# Fitting a nanobody to a Rieske domain

Acidic and hydrophobic side chains lying close together pose a chemical problem: a binder must cover the greasy surfaces without leaving nearby charges and backbone groups stripped of water and unpaired. Such a site occurs on the target here, a Rieske 2Fe-2S domain-containing protein from Paraburkholderia. All structures and effects on binding described below are computed predictions, not laboratory measurements.

Target sequence: MAAGTKDDDGCSPPSGRDAPSNAPQSAPWVDVMDADDLWIGDMIEAQTVVGPLLLVNIDGSVHAYENRCPHKGGRLSEGEFVNGVIVCPNHRWEFCAHSGRGINPAGAQLNRYAVQIVDGRILIAARTP

Starting nanobody: QVQLVESGGGLVQAGGSLRLSCAASESTLSIISTGWFRQAPGPEREFVATIQSINGGTYYRNSVKGRFTISRDNAKNTVYLQMNNMKPEDTAVYYCAAKVRLSPRVGLIKIYWGQGTQVTVSS

The two are predicted to dock like this:
Amino acid sequence: MAAGTKDDDGCSPPSGRDAPSNAPQSAPWVDVMDADDLWIGDMIEAQTVVGPLLLVNIDGSVHAYENRCPHKGGRLSEGEFVNGVIVCPNHRWEFCAHSGRGINPAGAQLNRYAVQIVDGRILIAARTP
Amino acid sequence: QVQLVESGGGLVQAGGSLRLSCAASESTLSIISTGWFRQAPGPEREFVATIQSINGGTYYRNSVKGRFTISRDNAKNTVYLQMNNMKPEDTAVYYCAAKVRLSPRVGLIKIYWGQGTQVTVSS
């Protein structure tokens, strides 16, 4: 009955201020896929020049991460995506799909890419130094 | 090489129910997810519901939550859409679609679509 709530895990839908509008203006954008091909509830791998990406669609909101669990390098796309939570197939580490923050265990973080949808295409910002 | 056959459409009074079926041809291809989409005159084809193959997770358009239920019968290779408390705005051609991974190494995917089935809700 503890009130140690899930609200403190940082796995709430973003307020809109968390949108990729914070991406660097000059970052090169990499074309990934047709946005219509990533359905609500999907978690899929896409191969890009920056490596394998994990793409998720949460209620129309697209998020992109490195398709690699920080624990032992598991392919997250082969795991589960349920109720906004990504579960690594290897040791079942859990991550918030909205932010990439670890839920179980806390403190881990997926490498996140900024996302933009332009002319029906999903683009991600390549990292810059 | 997945063929999808929809059935169960028709005319229903507002407040009524229909169940759509989407039978998939037997295939060795890896289906990632199956979904129902609909198209009314004018608007683009819109998402209704999806079901994920790995864990059976389901996702719904907000306007149908609590009224529609997507489910899968793996033995029959069939996905269903149970539509309850139907409204005139649910009138559309309903399409079944399956997203298939063609190549696990390069992540190549393809979407197969059914022919569509008309659903009409009279007020």

Numbering runs sequentially along each chain rather than following an antibody scheme. Initially, the nanobody's Ser33, Phe37, Thr50, Ala97, Lys99 and Ile111 surround target Trp39, while its Phe47 and Tyr59 meet target Ile40. Each mutant is made from, and compared with, the incumbent, the best design so far.

## Ser33Arg and Tyr59Arg

Together, Ser33Arg and Tyr59Arg are predicted to weaken binding greatly. In the incumbent, Ser33 of CDR1 touches target Trp39 and hydrogen-bonds to Asp42, while Tyr59 of CDR2 covers target Ile40 and Gly41. The mutant cannot be placed reliably. Long, charged side chains may fit poorly here despite the acidic surroundings, but either mutation could be responsible.

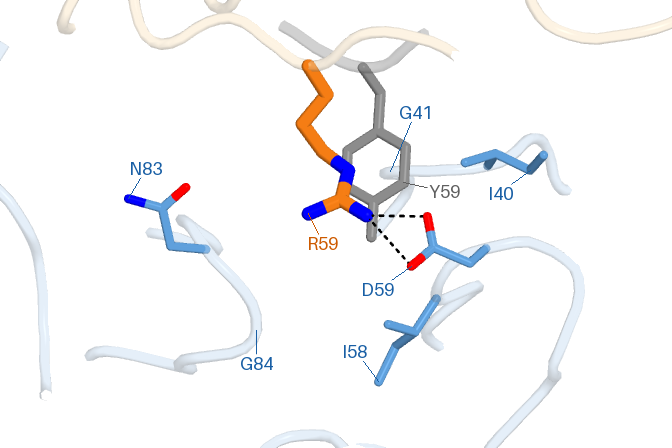
Tyr59Arg near target Ile40, Gly41 and Asp59, with the old side chain gray, the new one orange and target residues blue. Throughout, dashed lines are the polar contacts of just the one model drawn; the discussion ignores those that don't recur across predictions.

## Ser33Thr and Lys99Met

The pair Ser33Thr and Lys99Met is predicted to weaken binding. Lys99 of CDR3 lies along target Trp39, forming a salt bridge with Asp42 and a hydrogen bond to the Asp37 backbone. Methionine can make neither polar interaction, and threonine adds bulk at 33. With the mutant's position uncertain, these explanations remain inferences.

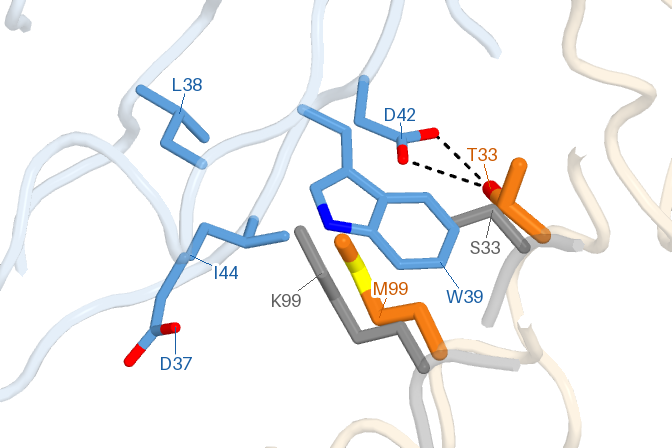
Ser33Thr and Lys99Met beside target Asp37, Trp39 and Asp42.

## Thr34Gln and Gln52Arg

Combining Thr34Gln with Gln52Arg is predicted to strengthen binding, and this mutant becomes the incumbent. CDR1 residue 34 only grazes target Trp39 in either form. In CDR2, Gln52 hydrogen-bonded to target Gly41 and Asp42; Arg52 instead rests on Met43 and bonds to the backbones of Met43, Ser77 and Gly79. Arginine's long reach and multiple donors suit backbone carbonyls, making it the likelier contributor, though the mutations are not separated here. Nanobody Ile54, Asn55 and Arg101 also gain contacts with target Glu78, Gly79 and Glu45, respectively.

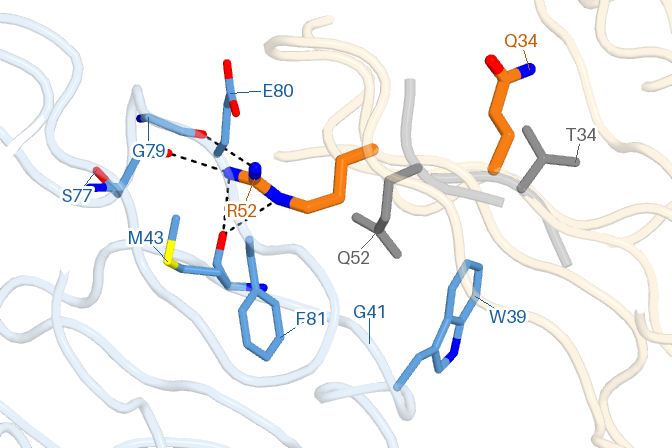
Thr34Gln and Gln52Arg with target Trp39, Met43, Ser77 and Gly79.

## Gly57Ala

Gly57Ala is predicted to weaken binding. This CDR2 glycine brushes target Phe81, whereas alanine makes no consistent contact, and nanobody Arg101 loses its bond to the target's Glu45 backbone. The loop may need glycine's conformational freedom, but local contacts do not explain the result.

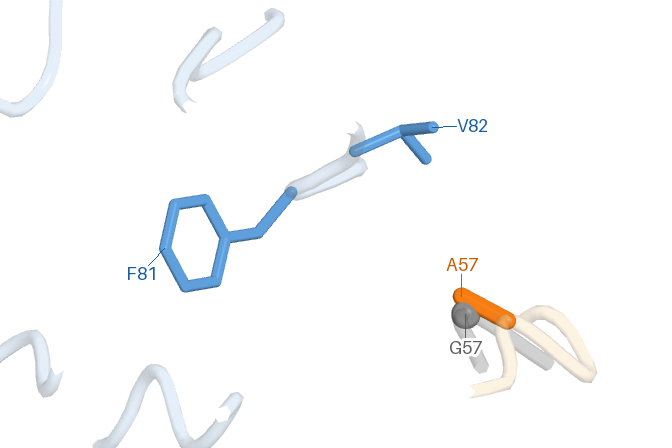
Gly57Ala near target Phe81 and Val82.

## Ile54Arg

Weaker binding is predicted for Ile54Arg in CDR2. Arginine keeps isoleucine's contact with target Glu78 and adds a hydrogen bond to its backbone. However, nanobody Arg52 no longer rests on target Met43 or bonds to Ser77 and Gly79. The new bond apparently fails to compensate for disturbing this neighbor.

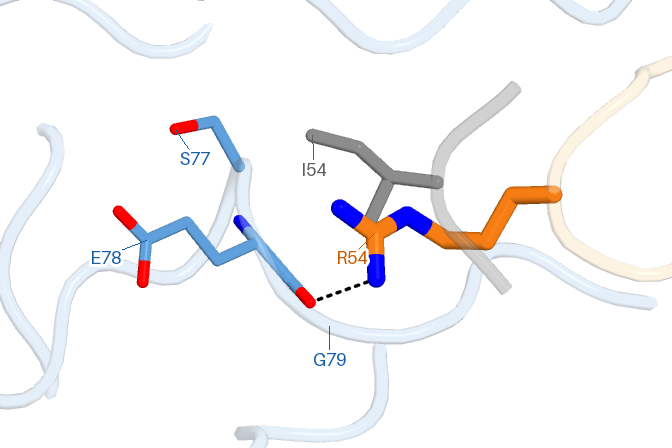
Ile54Arg beside target Ser77, Glu78 and Gly79.

## Gly35Lys and Arg52Tyr

Gly35Lys with Arg52Tyr is predicted to weaken binding sharply, and no dependable complex emerges. Tyrosine cannot reproduce arginine's array of backbone hydrogen bonds. Lysine, replacing a CDR1 glycine at the edge of target Trp39, may also cause crowding.

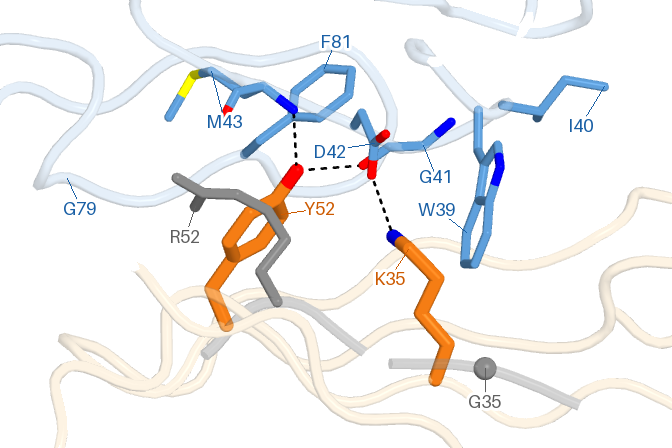
Gly35Lys and Arg52Tyr with target Trp39, Met43 and Gly79.

## Tyr59Phe

Tyr59Phe is predicted to strengthen binding and is carried forward. Tyrosine contacted target Ile40 and Gly41 and hydrogen-bonded to target Asp59. Phenylalanine retains Gly41 and meets target Phe81. Removing the hydroxyl seems to let the ring settle against an aromatic partner, a trade worth the lost hydrogen bond.

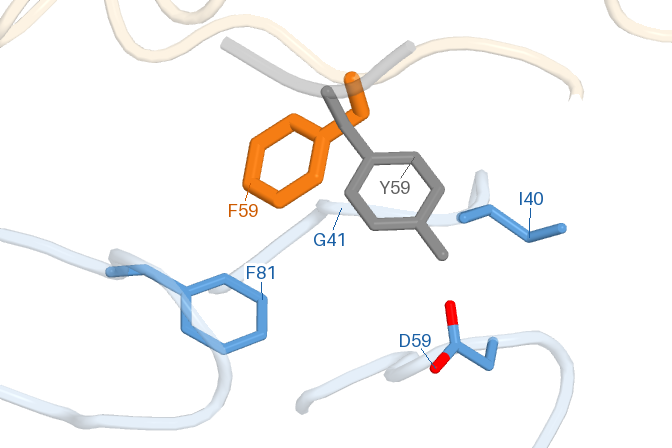
Tyr59Phe among target Ile40, Gly41, Asp59 and Phe81.

## Thr50Val and Arg52Trp

A large weakening of binding is predicted for Thr50Val plus Arg52Trp. Thr50 of CDR2 touches target Trp39 and hydrogen-bonds to the Ile40 backbone. Valine has a similar shape but no hydroxyl, while tryptophan lacks Arg52's charge and flexible reach. Either loss could matter, and the mutant's orientation is unresolved.

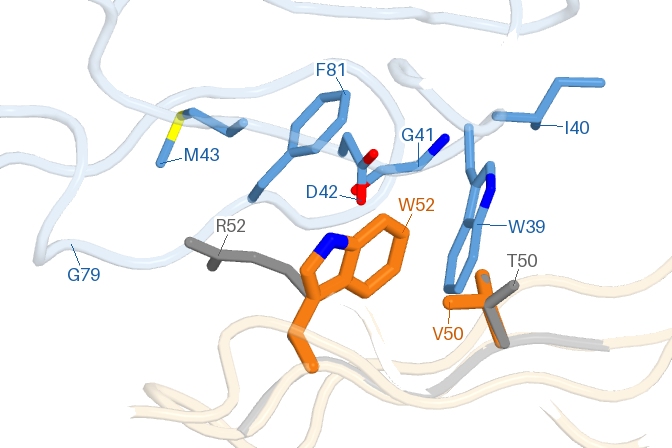
Thr50Val and Arg52Trp, laid onto the incumbent's pose, near target Trp39, Ile40, Met43 and Gly79.

## Gly107Pro and Ile109Tyr

Gly107Pro and Ile109Tyr, both in CDR3, are together predicted to strengthen binding, giving a new incumbent. The old residues only skimmed target Gln47 and Ile44, respectively. Proline now lies along target Glu45, Ala46 and Gln47, while tyrosine covers Ile44 and hydrogen-bonds to the Glu45 backbone. Nanobody Arg101 gains a salt bridge with target Glu45 and Arg52 reaches target Phe81, although Ser33 loses its bond to target Asp42. Fuller coverage of this strand, perhaps with a stiffer loop, plausibly explains the joint gain.

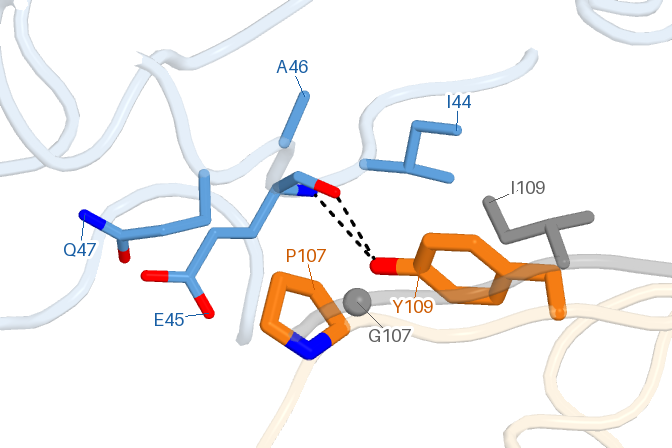
Gly107Pro and Ile109Tyr along target Ile44, Glu45, Ala46 and Gln47.

## Thr50Trp and Ile111Phe

Introducing Thr50Trp and Ile111Phe is predicted to weaken binding severely. Both original residues touch target Trp39, and Ile111 of CDR3 also meets target Asp37. The mutant yields no trustworthy arrangement. The larger rings may overfill the space around Trp39, and Thr50's hydroxyl is again removed.

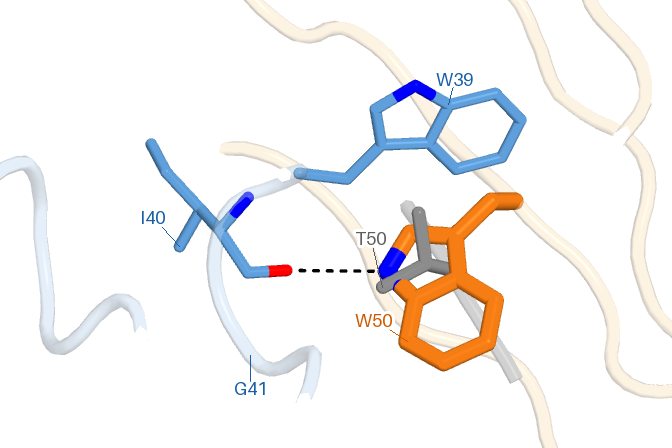
Thr50Trp beside target Trp39, Ile40 and Gly41.

## Ile32Leu and Gly35Ser

The CDR1 mutations Ile32Leu and Gly35Ser are predicted to weaken binding. Residue 32 remains marginal to target Ile44, while serine at 35 makes fuller contact with target Trp39 than glycine did. Nanobody Ser33 regains its bond to target Asp42, but both it and Thr50 lose Trp39, and Thr50 also releases the target's Ile40 backbone. Even a small side chain at 35 may push Trp39 from its other partners, though leucine's role is not isolated.

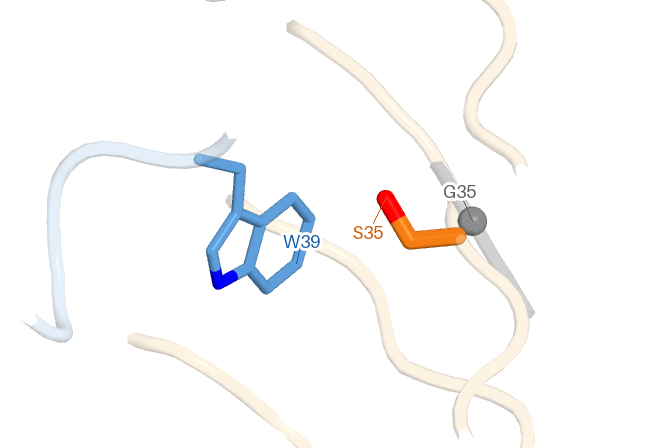
Gly35Ser next to target Trp39.

## Arg52Gln and Ile54Gln

Arg52Gln paired with Ile54Gln is predicted to weaken binding. Gln52 bonds to target Asp42 in place of arginine's backbone network, and residue 54 trades target Glu78 for a bond to the Gly79 backbone. Nanobody Ser33 and Phe59 recover earlier contacts, but Arg101 and Tyr109 lose their polar links to target Glu45, and Pro107 leaves target Ala46. The CDR2 changes thus appear to unsettle CDR3 as well.

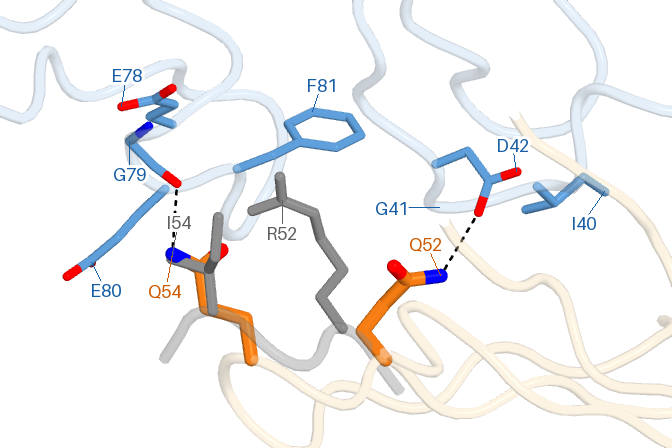
Arg52Gln and Ile54Gln near target Asp42, Glu78 and Gly79.

## Ile54Tyr

For Ile54Tyr, the prediction is much weaker binding. The ring sits against target Glu80 instead of Glu78, and nanobody Asn55 loses its own contact with Glu80. Arg52 again releases target Ser77 and Gly79, suggesting that isoleucine helps hold CDR2 where the arginine can reach them.

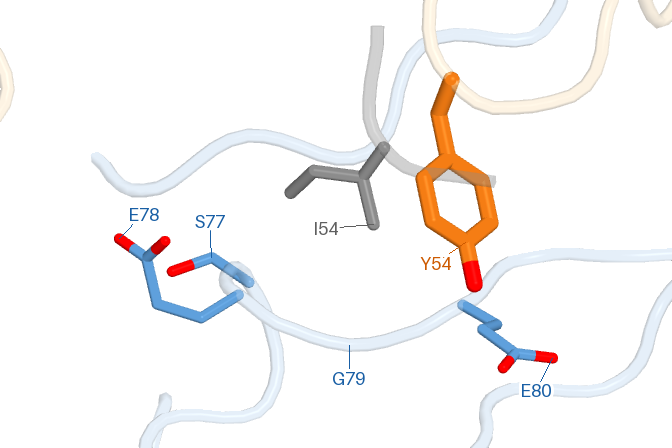
Ile54Tyr beside target Ser77, Glu78, Gly79 and Glu80.

## Arg52Asp

Arg52Asp alone is predicted to weaken binding greatly. Aspartate makes no lasting target contact: it is short, cannot donate to carbonyls and brings negative charge to an acidic surface. Nanobody Ile54 and Asn55 lose target Glu78 and Glu80, and Phe59 slips from target Phe81 to Ile40, consistent with Arg52 anchoring the loop.

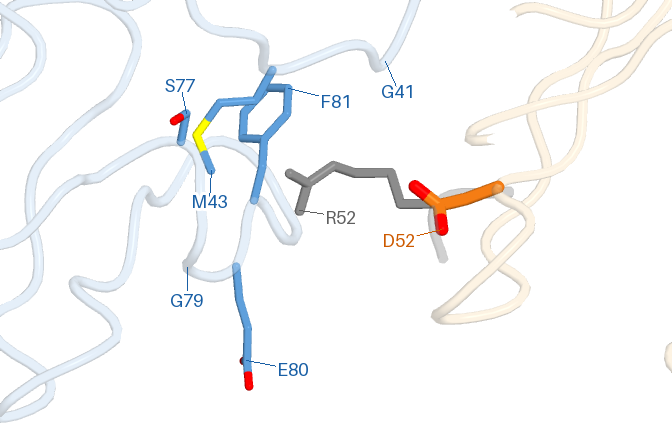
Arg52Asp near target Met43, Ser77, Gly79 and Phe81.

## Lys99Ser

Lys99Ser is predicted to weaken binding drastically, leaving the complex poorly defined. Serine lacks both the hydrocarbon stretch that lay along target Trp39 and the charged tip that engaged Asp37 and Asp42. Because the earlier methionine mutant also fared poorly, albeit with a second mutation, length alone is probably insufficient.

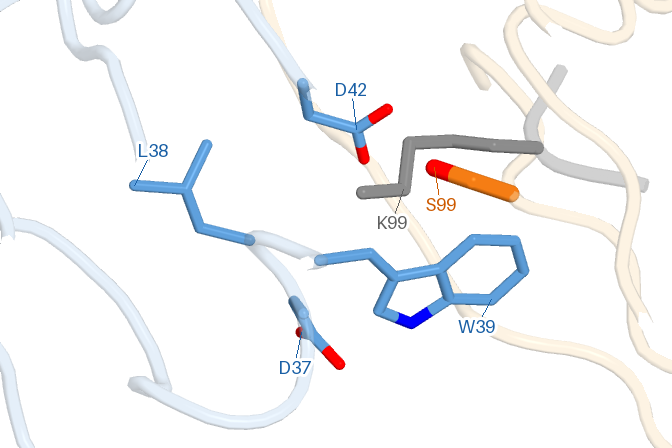
Lys99Ser beside target Asp37, Trp39 and Asp42.

## Ile54Thr and Phe59Tyr

Ile54Thr with Phe59Tyr is predicted to weaken binding. Tyrosine keeps target Gly41 and Phe81 and adds a bond to the Phe81 backbone, so ring contacts alone cannot explain the loss. Threonine, however, leaves target Glu78, and nanobody Arg52 loses its bonds to target Ser77 and Gly79 and its seat on Met43. This echoes other replacements of Ile54, although both mutations may contribute.

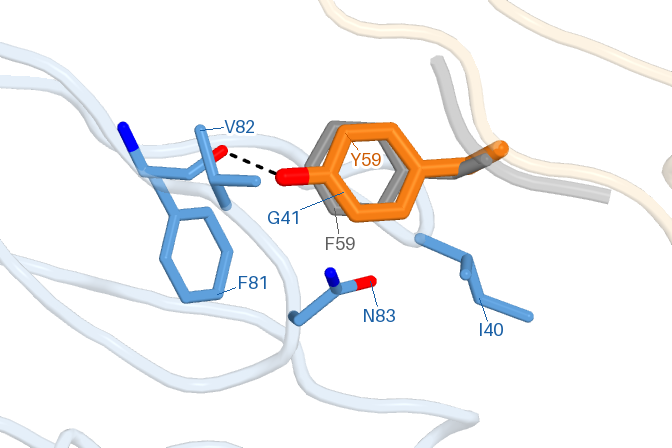
Phe59Tyr near target Gly41, Phe81 and Val82.

## What this target wants from a binder

The best design carries Thr34Gln, Gln52Arg, Tyr59Phe, Gly107Pro and Ile109Tyr. Its modelled interface is confident, and it is predicted to bind far more strongly than the starting nanobody.

Final nanobody: QVQLVESGGGLVQAGGSLRLSCAASESTLSIISQGWFRQAPGPEREFVATIRSINGGTFYRNSVKGRFTISRDNAKNTVYLQMNNMKPEDTAVYYCAAKVRLSPRVPLYKIYWGQGTQVTVSS

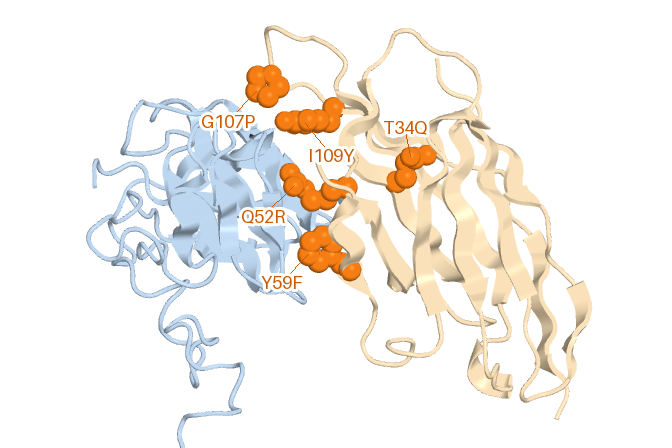
The final complex, with the target pale blue, the nanobody pale orange and side chains that differ from the start as orange spheres.

The predictions favor a close enclosure for target Trp39, built from nanobody Ser33, Phe37, Thr50, Ala97, Lys99 and Ile111, with Phe47 against target Ile40. Lysine at 99 supplies both nonpolar length and a charge for target Asp42. A small hydroxyl-bearing residue at 50 and glycine at 35 also appear suitable, though both were changed only in pairs.

In CDR2, the predictions favor arginine at 52 for the target backbone at Met43, Ser77 and Gly79, supported by isoleucine at 54, glycine at 57 and phenylalanine at 59. In CDR3, they favor Pro107 and Tyr109 together along the target strand from Ile44 to Gln47, with Arg101 pairing with target Glu45.

They disfavor added bulk around target Trp39, loss of positive charge at nanobody positions 52 or 99, and new hydrogen bonds that come at the expense of Arg52's backbone network.